Q: What is the target?

A: It is a Nocardia protein of the nuclear transport factor 2 family, possibly just one domain of it. The binder is a helical minibinder of 63 residues.

Q: Here is the target sequence: MTDRPATTDATTTPAPGTATEFVGRFEAFWASPDPTALSGLLHPDAHLKQPLRPDMYSAAAYAEELGRLLRLCPDLAGHLLWWAEVHDGVVIEHTLSGTLAGKRFDLQVLDRITLRDGKVVERIAYFDPSPLVLTIATRPTVWLTYLRMKLGSRNSGHART

And here is the starting binder: SLDEEKRALAERLIKQIPPTMAKLVRIVIEENPDLSEEEIRELWKEAKELAKNPPAVILREFQ

Structure prediction before any mutation:
């Protein structure tokens, strides 16, 4: 039973500041992602590393990235597979899935997360981007969705909301 | 539908872009009748870069 996934057990509520309590919040967040809720998971100066993109050094930068991703994939959601407590944090494997311009995708993602006071100070994401890269490269409908999104975020896209 | 000015601009730029991408840009222009000449020019420029390597452009935008 050394690495069995911890579940959100209905018989107990995890104590604040524990890995189990954090993983519960992480799972709840990814079930219905909302960039405005990221402050509940991320330290303001969180360091975020992922394949194919430059590091991000703030929760605000990540919230902007997630907002753009949600415009491309409004049904993006995560499903927790397993987790384990490690030195100063957790390792979580989950799937991120959604529909990109009419085609379903699933990404198996492993997050190595360093926690401080129950919030992320560093997250390193590991995943194979090849299926997503192939989908983007071969589907004109993805390109159309992207062009629509870019137009909506130009100078006229400084909307208050 | 496109007005005369927007259609003329699109036709001049289409020669520089693969046919599939040019069709997509025209769809976006038709969907947005209020676009300025500058916005249309920028859209065509972004489409030209996108056509070179769509994964690189789209994934880099998520920095």
């Amino acid at each position: 039973m050394t690495d069995r996934p911890a579940t959100t057990d209905a018989t107990t509520t995890p104590a604040p500041g524990t890995a189990t309590e954090f993983v519960g919040r992480f799972e709840a967040f990814w079930a219905s992602p909302d960039p405005t809720a990221l402050s509940g998971l991320l330290h303001p100066d969180a360091h975020l590393k992922q394949p194919l993109r430059p590091d991000m050094y703030s929760a605000a930068a990540y919230a902007e990235e997630l907002g753009r991703l949600l415009r491309l994939c409004p049904d993006l959601a995560g499903h927790l597979l397993w987790w384990a407590e490690v030195h100063d944090g957790v390792v979580i494997e989950h799937t991120l899935s959604g529909t990109l311009a009419g085609k379903r995708f699933d990404l198996q993602v492993l997050d190595r997360i360093t926690l401080r006071d129950g919030k992320v100070v560093e997250r390193i994401a590991y995943f194979d981007p090849s299926p997503l890269v192939l989908t983007i490269a071969t589907r004109p409908t993805v390109w159309l969705t992207y062009l629509r999104m870019k137009l909506g975020s130009r100078n006229s896209g400084h909307a208050r909301t | 539908s496109l007005d005369e000015e927007k259609r003329a601009l699109a036709e001049r730029l289409i020669k520089q872009i693969p046919p599939t991408m040019a069709k997509l840009v025209r769809i976006v222009i038709e969907e947005n009748p209020d676009l300025s000449e500058e916005e249309i020019r920028e859209l065509w420029k972004e489409a030209k870069e996108l056509a070179k390597n769509p994964p690189a452009v789209i994934l880099r935008e998520f920095q």

Where do they meet?

A: Mostly on target helices. The binder's second and third helices cover a greasy stretch that includes P140, W143, L147 and L151. Its fourth helix runs past the target's I136 and Y146 toward L69, with the basic R68 and K150 nearby.

Every structure and binding outcome here is a computed prediction, not a measurement. Each variant is built on the reference, the best design so far, and its substitutions carry forward only if it comes out ahead.

Q: Should the binder variant I27->V + I58->L bind worse than the reference?

A: Yes, it is predicted to bind far worse. In the starting binder, I27 only grazes the target's L144 and R148, while I58 rests against I136 and Y146. The variant has no reliable pose, so contacts cannot explain the drop or show which substitution causes it.

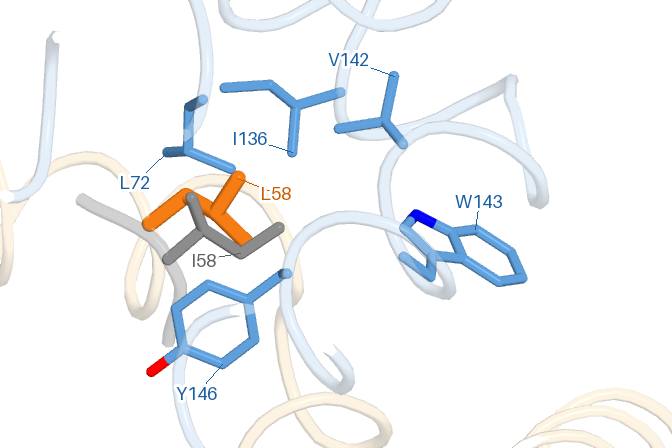
I58->L near the target's I136, W143 and Y146, with the old side chain gray, the new one orange and target residues blue. Here and below, any dashes link polar atoms that lie close in one sampled model; the discussion ignores those that don't recur across predictions.

Q: Does F62->A + Q63->F bind less or more avidly?

A: Far more avidly, by prediction. The binder's F62 lies across the target's E65, R68, L69 and L72, whereas the small A62 touches only R68 and L69. At the terminus, Q63 leans on the target's P54, but F63 nestles among L69, F105 and L132 and makes a backbone hydrogen bond to Q50. Moving the ring along probably gives it a more hydrophobic home, though neither substitution is tested alone. This becomes the reference.

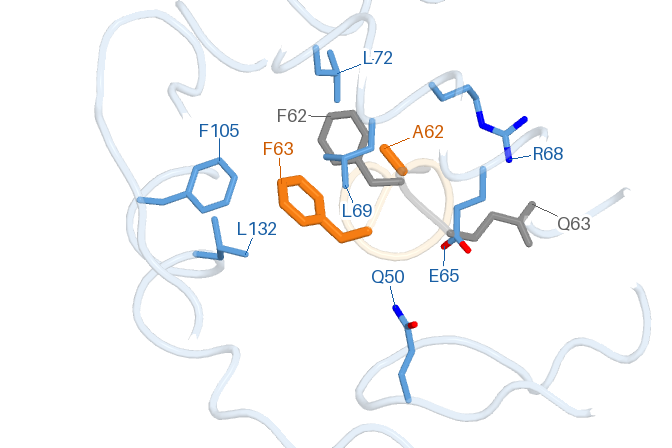
Q63->F + F62->A by the target's R68, L69, F105 and L132, with the old binder laid onto the new pose.

Q: Is L35->W + E61->N tolerated without loss of affinity?

A: No, predicted affinity falls. In a binder loop, W35 touches the target's L151 just as leucine does. In the fourth helix, N61 keeps the backbone hydrogen bond to R68 and the contact with Y146, but a neutral amide cannot form glutamate's salt bridges to R68 and K150. The lost charge is a plausible cause.

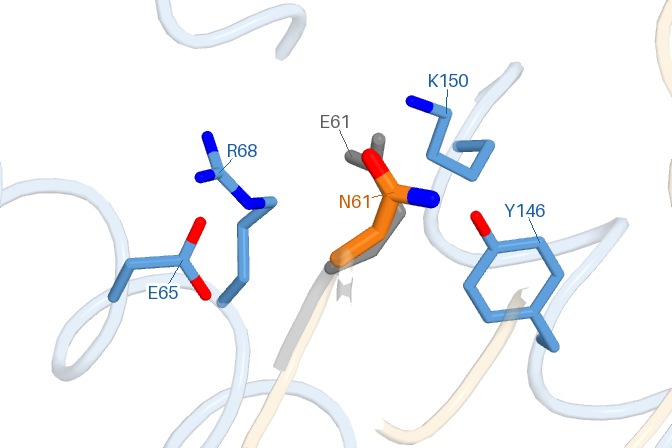
E61->N beside the target's R68, Y146 and K150.

Q: Briefly: N32->Q + I58->F and binding?

A: The pair is predicted to impair it. The binder's loop residue N32 sits against the target's L151, while Q32 merely brushes R154. F58 reaches beyond I136 and Y146 to L72, L100 and V142, but the binder's L59 comes away from L132 and I136. The bulky ring may gain its contacts at its neighbor's expense.

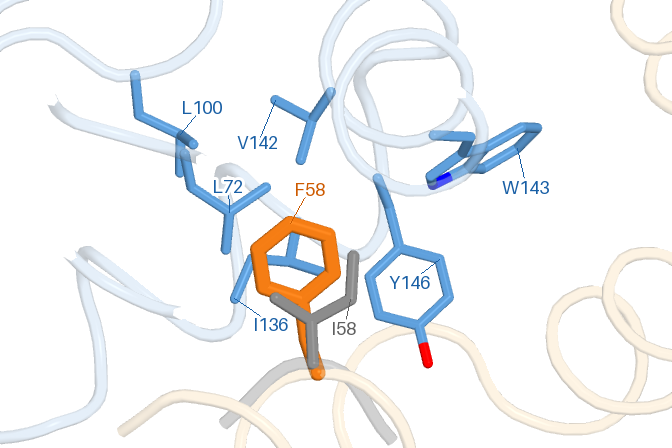
I58->F among the target's L72, L100, I136, V142 and Y146.

Q: Would L35->E + E39->D hurt the binder's grip?

A: No, predicted binding holds about steady. E35 still touches the target's L151 and adds a hydrogen bond to N155. D39, in the third helix, forms a salt bridge with R154, which E39 hardly reaches. Meanwhile the binder's E46 loses its salt bridge to K150, so gains and losses may cancel. The reference stays.

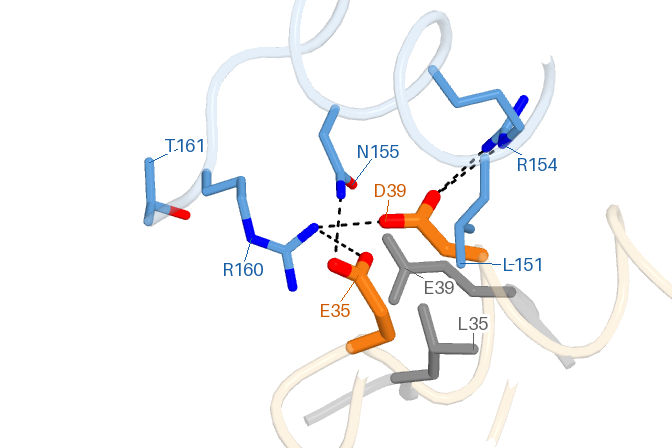
E39->D + L35->E near the target's L151, R154 and N155.

Q: Where does E46->Y + P54->Y stand relative to the reference?

A: Far behind, in the prediction. Tyrosines replace the third-helix acid that pairs with the target's K150 and the proline that lies against W143. No dependable pose emerges to show their contacts. Proline often suits the beginning of a helix, so replacing it might disturb the binder's fourth helix.

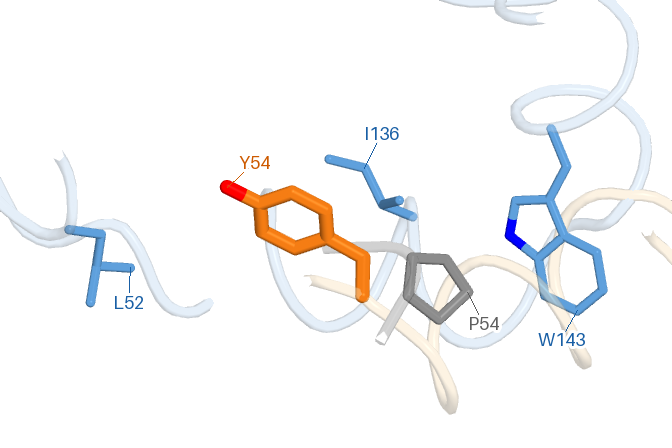
P54->Y near the target's L52, I136 and W143, with the variant laid onto the earlier design's pose.

Q: Should E61->D + A62->F bind worse than the reference?

A: Yes, far worse binding is expected. D61 keeps the salt bridge to the target's K150 and hydrogen-bonds to Y146, but loses its bonds to R68. F62 spreads beyond R68 and L69 to L72, Y146 and M149, while the binder's F63 slips off F105. Adjacent rings may crowd this end of the site, although the pair leaves the cause open.

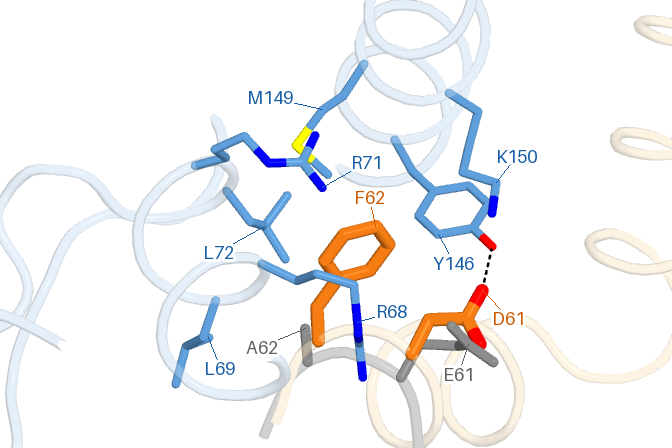
A62->F + E61->D by the target's R68, L72, Y146, M149 and K150.

Q: Does E46->R + P54->D bind less or more avidly?

A: Far less avidly, according to the prediction, and without a trustworthy pose. Arginine puts a positive charge where E46 pairs with the target's K150, and aspartate puts a negative one where proline meets W143. Both look chemically unfavorable, but losing the proline itself could also account for the result.

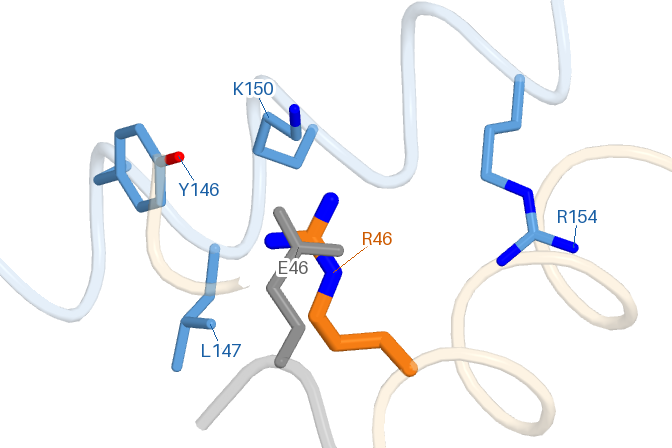
E46->R near the target's Y146, K150 and R154, with the variant laid onto the earlier design's pose.

Q: Is L43->F + P55->E + E61->L tolerated without loss of affinity?

A: No, the predicted loss is large. F43 adds the target's L151 to leucine's contact with L147. P55 fits against V133, I136 and A137, but E55 retains only V133. L61 gives up the salt bridges to R68 and K150 and lies on L69 and L72 instead, while the binder's R60 ends up near the like-charged K150. The fourth helix seems to shift once a hydrophobic contact and a charged anchor are both altered.

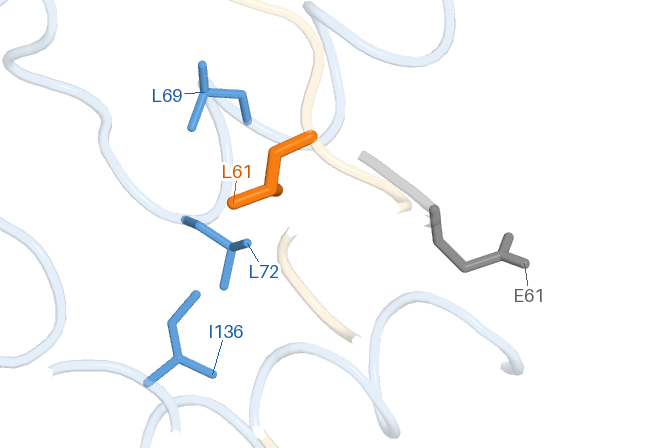
E61->L near the target's L69, L72 and I136, with the old binder laid onto the new pose.

Q: Briefly: E46->M + P55->F and binding?

A: They severely impair predicted binding. Methionine cannot make E46's salt bridge to the target's K150, and phenylalanine may be too large for proline's place against V133, I136 and A137. The pose is too uncertain to confirm either idea.

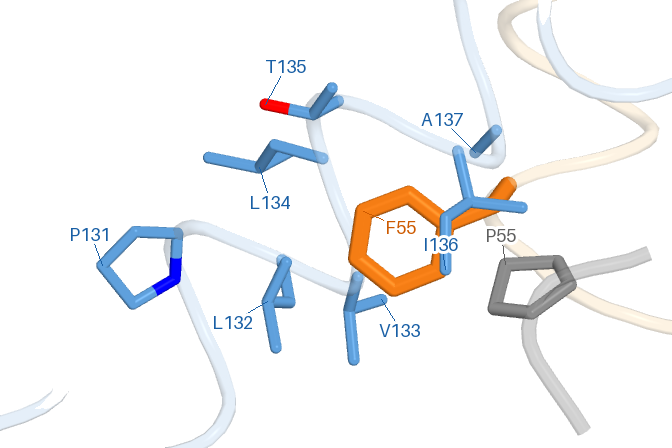
P55->F by the target's V133, I136 and A137, with the variant laid onto the earlier design's pose.

Q: Would E39->I + L43->V + I58->L hurt the binder's grip?

A: Yes, it is expected to weaken binding greatly. Position 39 makes only glancing contact either way. The shorter V43 loses leucine's hold on the target's L147. L58 still meets I136 and Y146, but the binder's L59 leaves L132, and its R60 leaves the target's P54. Both variants containing L58 fare badly, hinting that isoleucine's shape matters, though other substitutions accompany it each time.

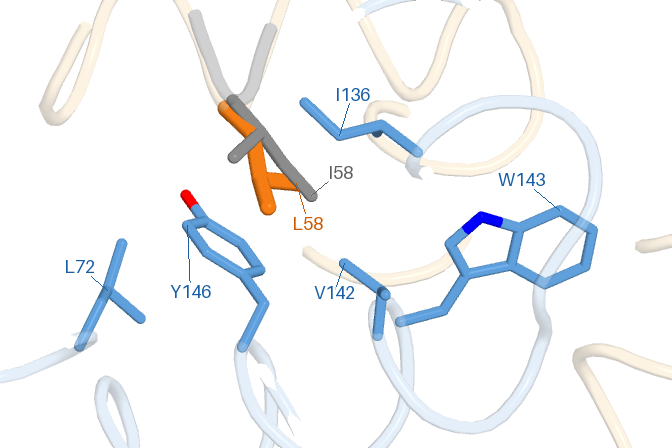
I58->L beside the target's I136, W143 and Y146.

Q: Where does M21->R + S36->K stand?

A: Far behind the reference in predicted binding. Loop position 36 has no lasting target contact as serine or lysine. R21 touches the target's W143 as methionine does, but the binder's nearby T20 and L24 both lose P140. A charge on this greasy face may unseat the second helix.

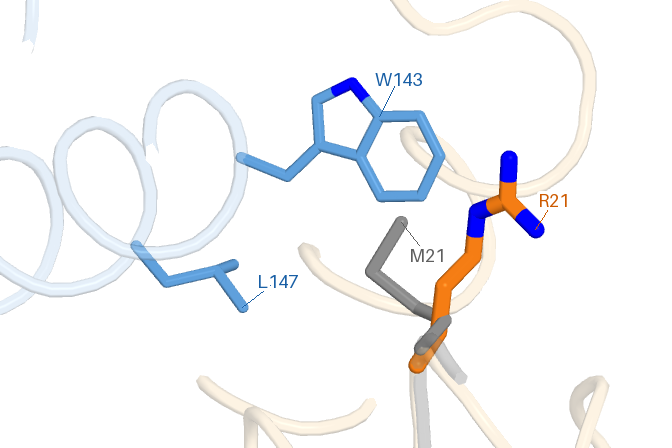
M21->R next to the target's W143 and L147.

Q: Should I17->L + L59->I + E61->D bind worse than the reference?

A: No, it is predicted to bind better. Neither residue at loop position 17 steadily touches the target. I59 keeps leucine's contacts with the target's L132 and I136 and adds L52 and V133. D61 preserves the salt bridges to R68 and K150 and adds a hydrogen bond to Y146. The binder's E46 loses its bridge to K150, so that pairing appears dispensable.

Branching at 59 and a shorter acid at 61 may both fit more snugly, but the credit cannot be divided. The earlier drop with D61 now looks more attributable to F62. All three substitutions enter the reference.

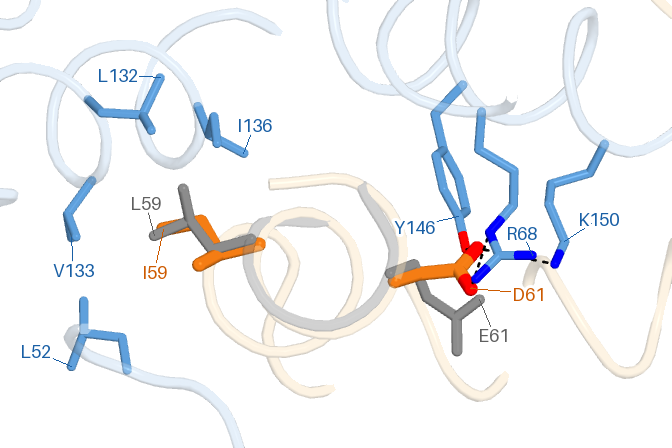
E61->D + L59->I among the target's L52, R68, V133, Y146 and K150.

Q: Does T20->E + L24->F + V25->L bind less or more avidly?

A: About equally avidly, by prediction. E20 keeps threonine's contacts with the target's P140 and W143, F24 covers P140, W143 and L144 as leucine does, and position 25 still only skims L147. The larger second-helix side chains find no new partners, and the binder's L43 loses L147. The reference is unchanged.

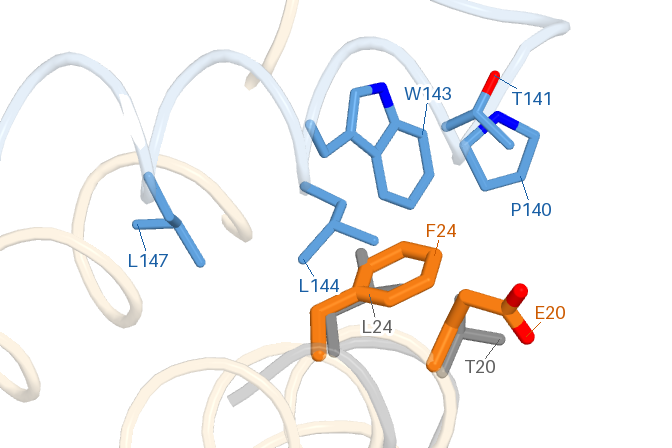
L24->F + T20->E over the target's P140, W143 and L144.

Q: Is L50->A + D61->Y tolerated without loss of affinity?

A: No, some predicted affinity is lost. L50, in the third helix, spans the target's W143, Y146 and L147, while alanine reaches only Y146. Y61 lies along R68, Y146, M149 and K150 but forfeits aspartate's salt bridges and its hydrogen bond to Y146. Either loss could matter, and the binder's E46 bonding to Y146 and K150 apparently does not compensate.

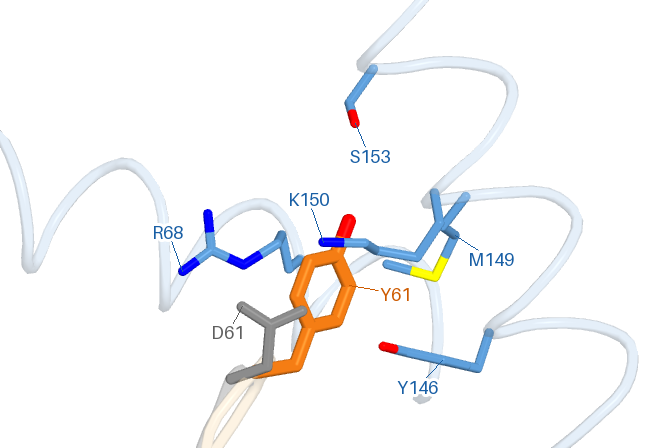
D61->Y beside the target's R68, Y146, M149 and K150.

Q: Briefly: R7->K + A62->F and binding?

A: Predicted binding is greatly impaired. Position 7, in the first helix, makes no stable target contact either way. Alanine 62 touches just the target's R68, whereas F62 extends to L72, Y146 and M149. The binder's D61 then loses its salt bridge to R68, and I59 loses V133. With such a mild partner substitution, the ring is the likelier cause, again seeming to displace its neighbors.

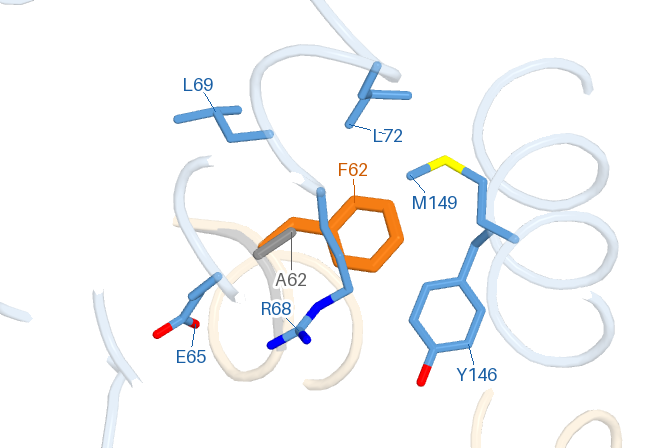
A62->F among the target's R68, L72, Y146 and M149.

Q: Would V28->F + L50->I + I58->V hurt the binder's grip?

A: Yes, a large weakening is predicted. F28 presses on the target's L144, L147, R148 and L151, which valine scarcely reaches, but the binder's N32 and L35 lose L151 and A47 loses L147. I50 keeps leucine's partners, while the smaller V58 loses W143. The ring may wedge the surfaces apart, or valine may underfill position 58.

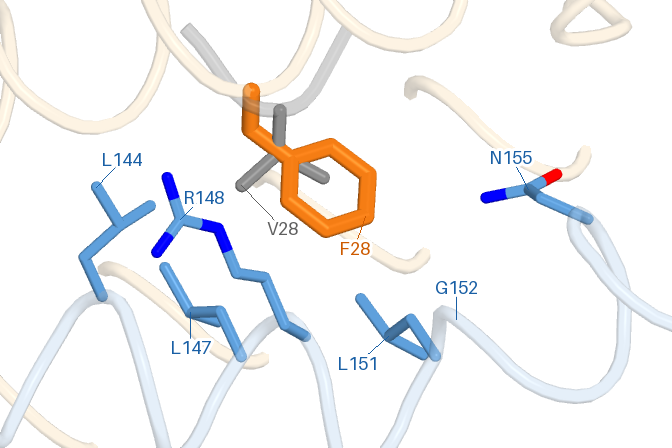
V28->F against the target's L144, L147, R148 and L151.

Q: Which design is best overall?

A: The one carrying I17->L + L59->I + E61->D + F62->A + Q63->F. It is predicted to bind far better than the start, with a confidently modeled interface.

Its sequence is: SLDEEKRALAERLIKQLPPTMAKLVRIVIEENPDLSEEEIRELWKEAKELAKNPPAVIIRDAF

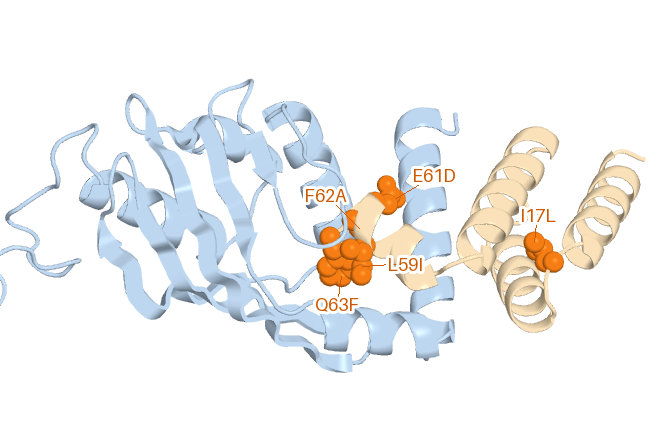
The whole final complex, with the target pale blue, the binder pale orange and side chains that differ from the start as orange spheres.

Q: What does this target want from a binder?

A: The predictions favor a closely fitted fourth helix and terminus. That means P54 against the target's W143, P55 against V133, I136 and A137, and isoleucines at 58 and 59 around I136. They favor an acid at 61, where aspartate links R68, K150 and Y146, then a small residue at 62 and an aromatic at 63 reaching L69 and L132.

Elsewhere, they favor hydrophobic binder residues at 21, 24, 43 and 50, covering the target's W143, L144 and L147. Acids facing the basic rim near R154 are tolerated without a clear gain.

They disfavor replacing either proline, removing the charge at 61, adding one at 21, reshaping 58, or placing a ring at 28 or at 62 beside F63. Because substitutions come in groups, these preferences are inferences. The recurring warning is that a bigger side chain can touch more of the target while costing its neighbors their contacts.